# Fitting a nanobody to a helical patch on a DUF2285 protein

A helical surface of methionine, valine, leucine and other nonpolar residues, bordered by lysine, arginine and glutamine, poses a double problem. A binder has to cover the greasy side chains with a matching shape while leaving the polar ones with partners or with water. The target here, a DUF2285 domain-containing protein from an unclassified Mesorhizobium, offered such a site to a nanobody.

Target sequence, possibly one domain of the protein: MEEEAWIDNETPELAEVTPYDVAHFQTYAVLLMSEAMGLDWRKVARAILNIDAERQPERARRAWTSHLARARWLATSGCGQLQSDRLQ

Starting nanobody: QVQLVESGGGVVQPGRSLRLSCAASGFEAFLYWMGWYRQAPGKQRELVAYIGRFSFEIRYADSVKGRFTISRDNSKNTMYLQMNSLKPEDTAVYYCARPLSPNGPVDYWGQGTQVTVSS

Computed backbone of the complex, before any changes:
């Protein structure tokens, strides 16, 4: 099975850190901080992902959900991979 | 509705200080890149300083580094520019702005506030 990574609005669900992830580490950090602060996901999607949830609610929700899930994975499992590679 | 309102400009002598304020409304300023720009007579508008989302990044133009300090108070949704050791060449209209990205085009501008440094 081959599934192309979504460049614009969705992250791939891969078990390894991707070049897309590396290019977006700050975006992920900001998403995690916004979640910890309990901010409205619509405001976060607008500010961080540049998607207007009033005009494109389904696109905004999908992008926010997938990127946040990826950020959580990177903060737990993915970060462990990066740290292990460096400690070898 | 997005609005940016500058205040704090004025006429001061060289070596003195001014503090500019940019009150933001219609959005959460700490989620965006925000910046101060200035335009002297006969010159193009130039970046003075910007502050990144959650204050992760702060950058200054070389001409003001060490003299100016950008900051923000998230509880007041307000950005500041502390301008110390002012020089005549700092004379300009200062604008608060919300750029779309670092070094990118500006999404919204304030109306500007005049700063004049002269004896």
């Amino acid at each position: 099975m081959e599934e192309e990574a979504w460049i614009d609005n969705e992250t791939p669900e891969l078990a390894e850190v991707t070049p897309y992830d590396v290019a977006h580490f700050q975006t992920y950090a900001v998403l995690l901080m916004s979640e910890a602060m309990g901010l409205d996901w619509r405001k976060v999607a607008r500010a961080i992902l540049n998607i207007d949830a009033e005009r494109q609610p389904e696109r905004a929700r999908r992008a926010w959900t997938s990127h946040l899930a990826r950020a959580r994975w990177l903060a737990t499992s993915g970060c462990g991979q990066l740290q292990s590679d460096r400690l070898q | 509705q997005v609005q940016l309102v500058e205040s704090g400009g004025g006429v001061v002598q060289p070596g003195r200080s001014l503090r500019l304020s940019c009150a933001a409304s219609g959005f959460e300023a700490f989620l965006y890149w925000m910046g101060w720009y200035r335009q002297a007579p006969g010159k193009q508008r130039e970046l003075v300083a910007y502050i990144g989302r959650f204050s992760f990044e702060i950058r200054y133009a070389d001409s003001v580094k060490g003299r100016f300090t950008i900051s923000r108070d998230n509880s007041k949704n307000t950005m500041y520019l502390q301008m110390n050791s002012l020089k005549p060449e700092d004379t300009a209209v200062y604008y608060c702005a919300r750029p779309l990205s670092p070094n990118g085009p500006v999404d919204y501008w304030g109306q500007g506030t005049q700063v004049t440094v002269s004896s």

All structures and binding effects described here were predicted by computation, and none was measured in a laboratory. Numbering runs sequentially along each chain and follows no antibody scheme.

In the starting model, the binder's CDR1 loop lay against target M37, L39, K43 and A47, while CDR2 covered the helical stretch from target Q26 to M37. Each variant made one swap in the binder and was compared with the best design so far.

## E57G

Binder E57, in CDR2, had no steady contact with the target. Swapping it for glycine had a neutral predicted effect, and glutamate stayed. Glycine found no partner either, suggesting that this side chain mattered little in the starting pose.

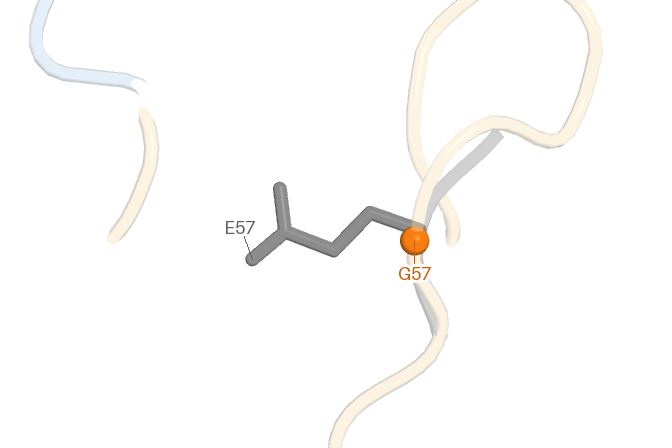
E57G, with the old binder laid onto the new pose, the old side chain gray and the new residue orange; target residues, blue in other close-ups, are too distant to be drawn. These views use one predicted model apiece and draw its polar contacts as dashes; only those that persist from model to model count as bonds in the text.

## L31F

In CDR1, binder L31 rested against target L39 and A47. Phenylalanine brought a large predicted loss and was not kept. The variant could not be placed reliably on the target, possibly because a broad, rigid ring did not fit the space that leucine occupied.

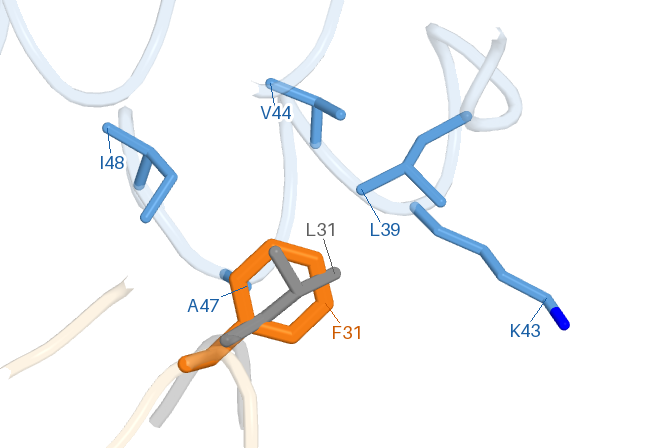
L31F among target L39, K43, V44, A47 and I48.

## F56Y

The ring of binder F56, in CDR2, touched target Q26, V30 and M33. Tyrosine was disfavored by the calculation and set aside. No dependable pose emerged, but the added hydroxyl may have been too bulky or too polar for this largely greasy spot.

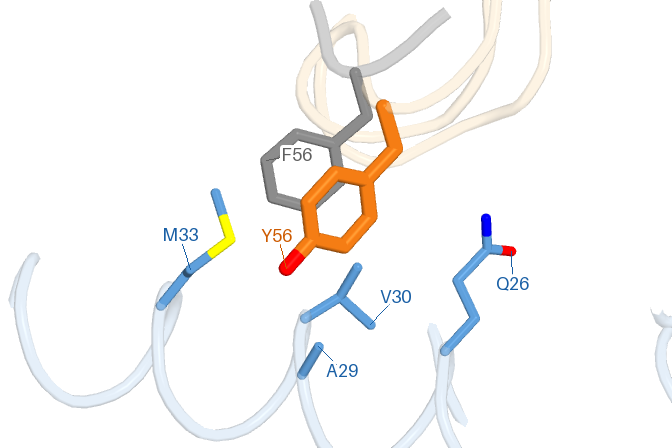
F56Y beside target Q26, A29, V30 and M33.

## R53S

Binder R53, also in CDR2, formed a hydrogen bond with target Q26. Serine left the prediction about unchanged, so arginine remained. S53 touched target V30, while in CDR3 binder L100 met target N50 and binder D107 formed a salt bridge with target R46. These contacts may have offset the lost hydrogen bond.

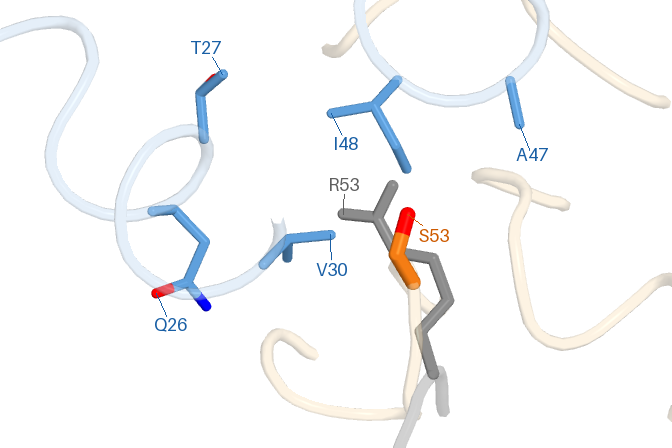
R53S with target Q26, T27, V30, A47 and I48.

## Y32F

Binder Y32, in CDR1, lay against target A47. With phenylalanine, the predicted effect was strongly negative, and tyrosine was retained. The model gave no trustworthy arrangement of the complex. Only the hydroxyl had been removed, which suggests that it mattered, although the contact with alanine does not explain why.

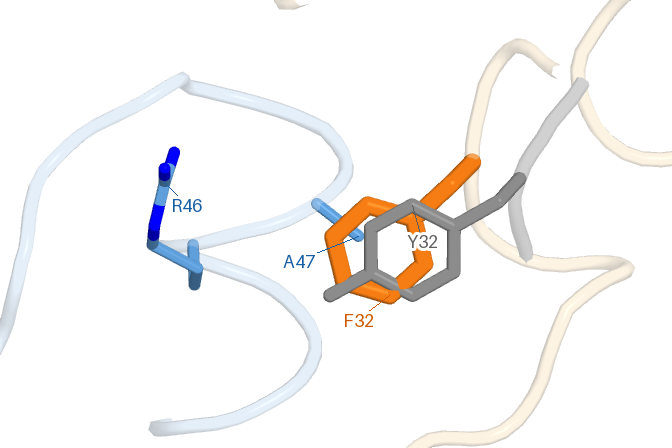
Y32F near target R46 and A47.

## E28D

Binder E28, in CDR1, made a salt bridge with target K43. The shorter aspartate gave neither a predicted gain nor a loss and was not adopted. It formed the same bridge, presumably because the flexible lysine could reach either acid.

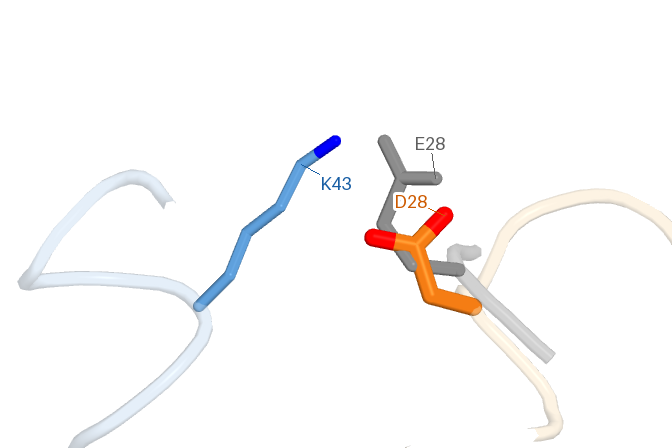
E28D opposite target K43.

## Y32L

Leucine replaced binder Y32, the aromatic neighbor of target A47. The calculation strongly disfavored the swap, which was dropped. The binder's position became uncertain, suggesting that a branched nonpolar group could not stand in for the flat ring and its hydroxyl.

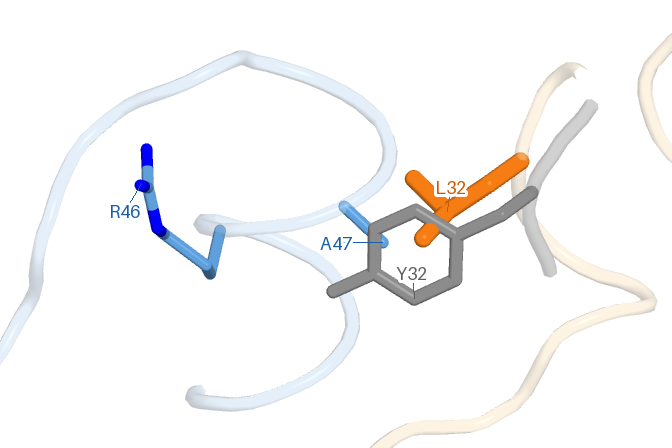
Y32L alongside target R46 and A47.

## Y32D

This variant put aspartate where binder Y32 had touched target A47. A large predicted loss followed, and tyrosine again stayed. Although target R46 offered a positive charge nearby, no reliable complex was obtained. Together, the swaps at this position suggest a need for both ring and hydroxyl.

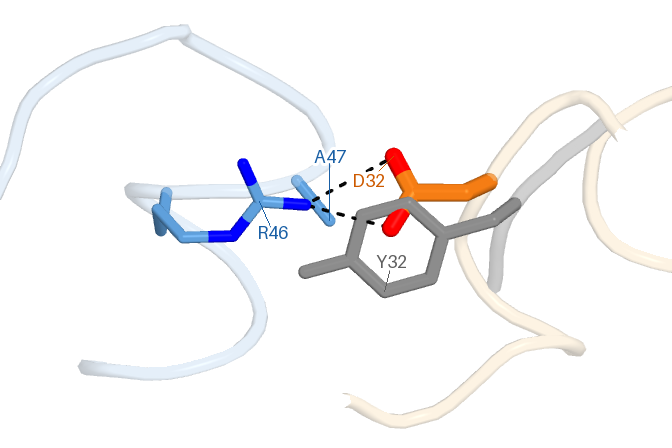
Y32D with target R46 and A47.

## E28Y

Swapping binder E28 for tyrosine removed the charge that paired with target K43. The predicted effect was roughly neutral, leaving glutamate in place. Y28 lay against target L39 and K43 and hydrogen-bonded to the backbone of target D40. Binder L31 also reached target V44, and binder R53 reached target I48 and the backbone of A47, while binder F54 lost target S34. The new contacts apparently balanced those given up.

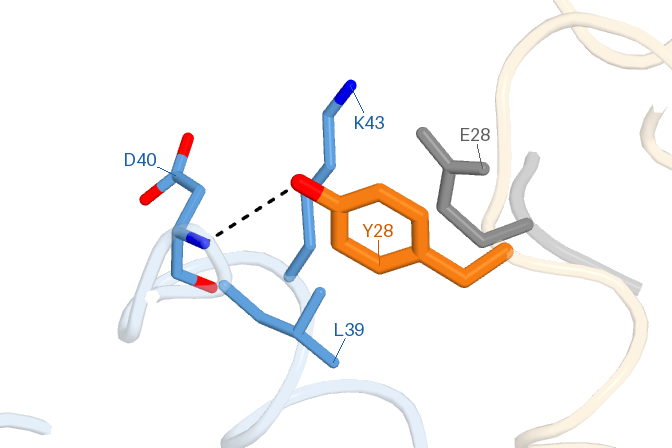
E28Y next to target L39, D40 and K43.

## F56L

Leucine took the place of binder F56, whose ring spanned target Q26, V30 and M33. The result was a predicted gain, and this became the best design so far. L56 touched only target M33. Since the larger tyrosine had been disfavored, a smaller side chain may have let CDR2 settle more comfortably against the helix.

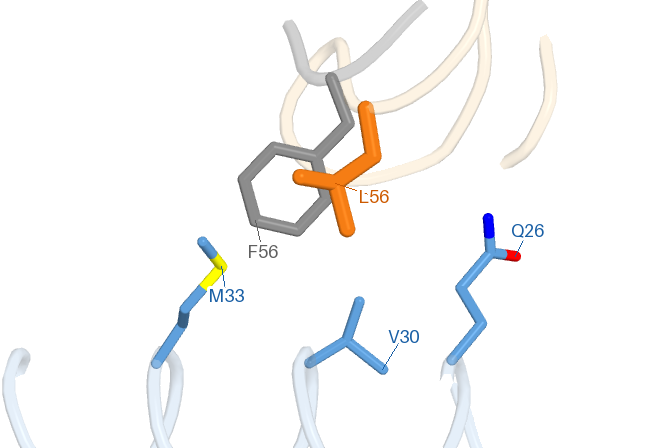
F56L with target Q26, V30 and M33.

## R53F

In the design carrying L56, binder R53 touched target V30 and hydrogen-bonded to target Q26 and the backbone of I48. Phenylalanine had a strongly negative predicted effect and was discarded. No convincing pose remained. Serine had been tolerated in the starting design, so a rigid, nonpolar ring is a likelier cause than the missing charge.

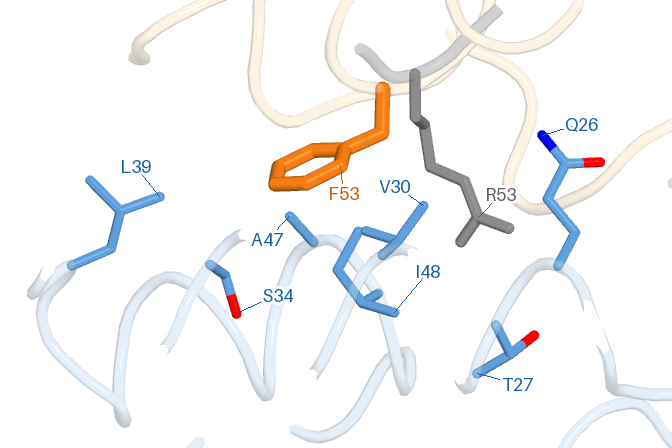
R53F amid target Q26, T27, V30, S34, L39, A47 and I48.

## W33S

Binder W33, in CDR1, only grazed target E3 and Q26. Reducing it to serine produced a predicted loss, and the swap was not carried forward. S33 held no steady target contact. Binder L31 gained target K43, but binder R53 and E57 both lost the hydrogen bonds they had been making to target Q26. So small a residue may have given the neighboring loops too little support.

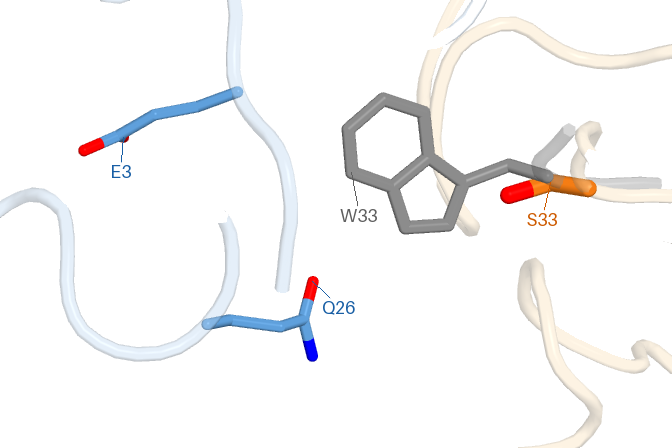
W33S with target E3 and Q26.

## W33H

Histidine offered a smaller ring where binder W33 brushed target E3 and Q26. The calculation favored it, and it joined L56 in the best design so far. H33 had no lasting target contact, but the pose shifted: binder L31 reached target K43, and binder R53 hydrogen-bonded to the backbone of target A47.

The same bonds to target Q26 disappeared as with serine, so their loss alone cannot explain either result. A medium-sized ring may have supported the loops while allowing a better seating.

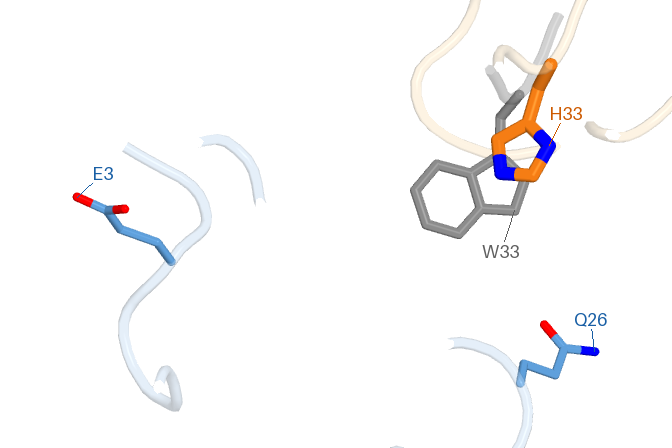
W33H with target E3 and Q26.

## F30V

Binder F30, in CDR1, by now touched only target M37. Valine gave a large predicted gain and was carried forward. V30 kept that contact, and neighboring binder L31 added target V44 and I48. Trimming the ring probably let the leucine sit more deeply against the helix.

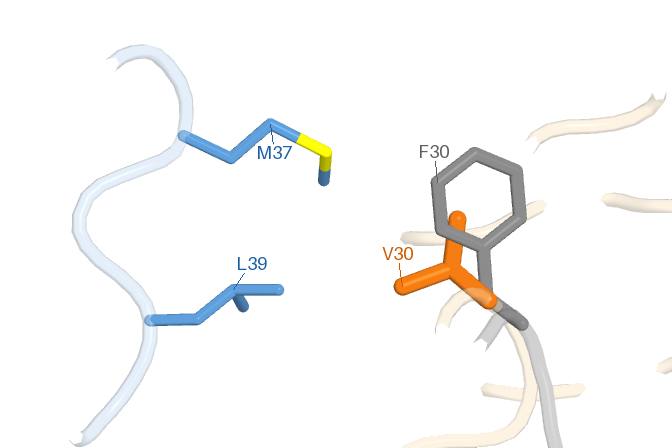
F30V beside target M37 and L39.

## L31Y

Binder L31 was now surrounded by target L39, K43, V44, A47 and I48. Tyrosine was heavily disfavored by the calculation, so leucine stayed. As with phenylalanine, the binder could not be positioned with confidence, consistent with a hollow too tight for an aromatic ring.

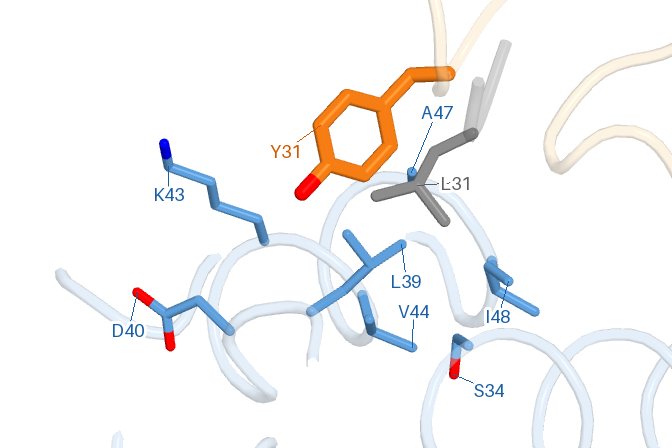
L31Y among target S34, L39, D40, K43, V44, A47 and I48.

## E28W

Tryptophan replaced binder E28, which lay along target K43 and paired with its charge. The predicted effect was strongly negative, and glutamate was kept. W28 touched target L39, D40 and K43, but binder V30 lost target M37. Tyrosine had earlier been tolerated without the salt bridge, so the larger ring may have disturbed CDR1, or the bridge may have mattered more in the shifted pose.

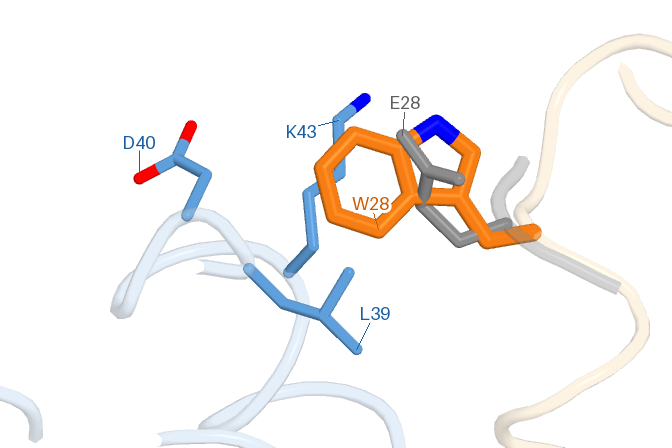
E28W against target L39, D40 and K43.

## F30V/W33H/F56L

The best design overall combined F30V/W33H/F56L. It showed a large predicted gain over the start, with a confidently modelled interface.

Final nanobody: QVQLVESGGGVVQPGRSLRLSCAASGFEAVLYHMGWYRQAPGKQRELVAYIGRFSLEIRYADSVKGRFTISRDNSKNTMYLQMNSLKPEDTAVYYCARPLSPNGPVDYWGQGTQVTVSS

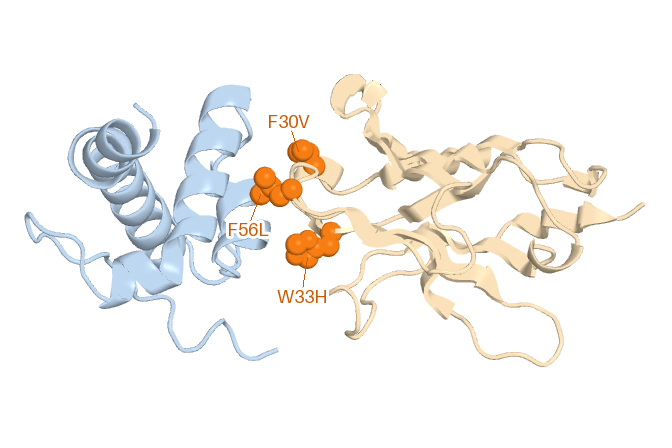
The final complex, with the target pale blue, the binder pale orange and the side chains of F30V/W33H/F56L as orange spheres.

## What the target asks of a binder

The predictions favored an interface built on two nonpolar side chains: binder L31, nestled among target L39, K43, V44, A47 and I48, and binder F54, which was never varied, across target V30, M33, S34 and M37. Binder Y32, against target A47, was preferred to every replacement tried.

Around these, the calculation favored moderate size: binder V30 against target M37, binder L56 against target M33, and histidine over tryptophan or serine at binder position 33. The polar contacts allowed some latitude. Binder E28 paired with target K43 and binder R53 bonded to the target backbone, though the starting design tolerated aspartate or tyrosine at 28 and serine at 53.

The binder residues to avoid, by these predictions, were aromatic rings at 31, phenylalanine at 53, tyrosine at 56 and tryptophan at 28. Every retained swap made a side chain smaller, suggesting that this surface rewards a close fit more than added bulk.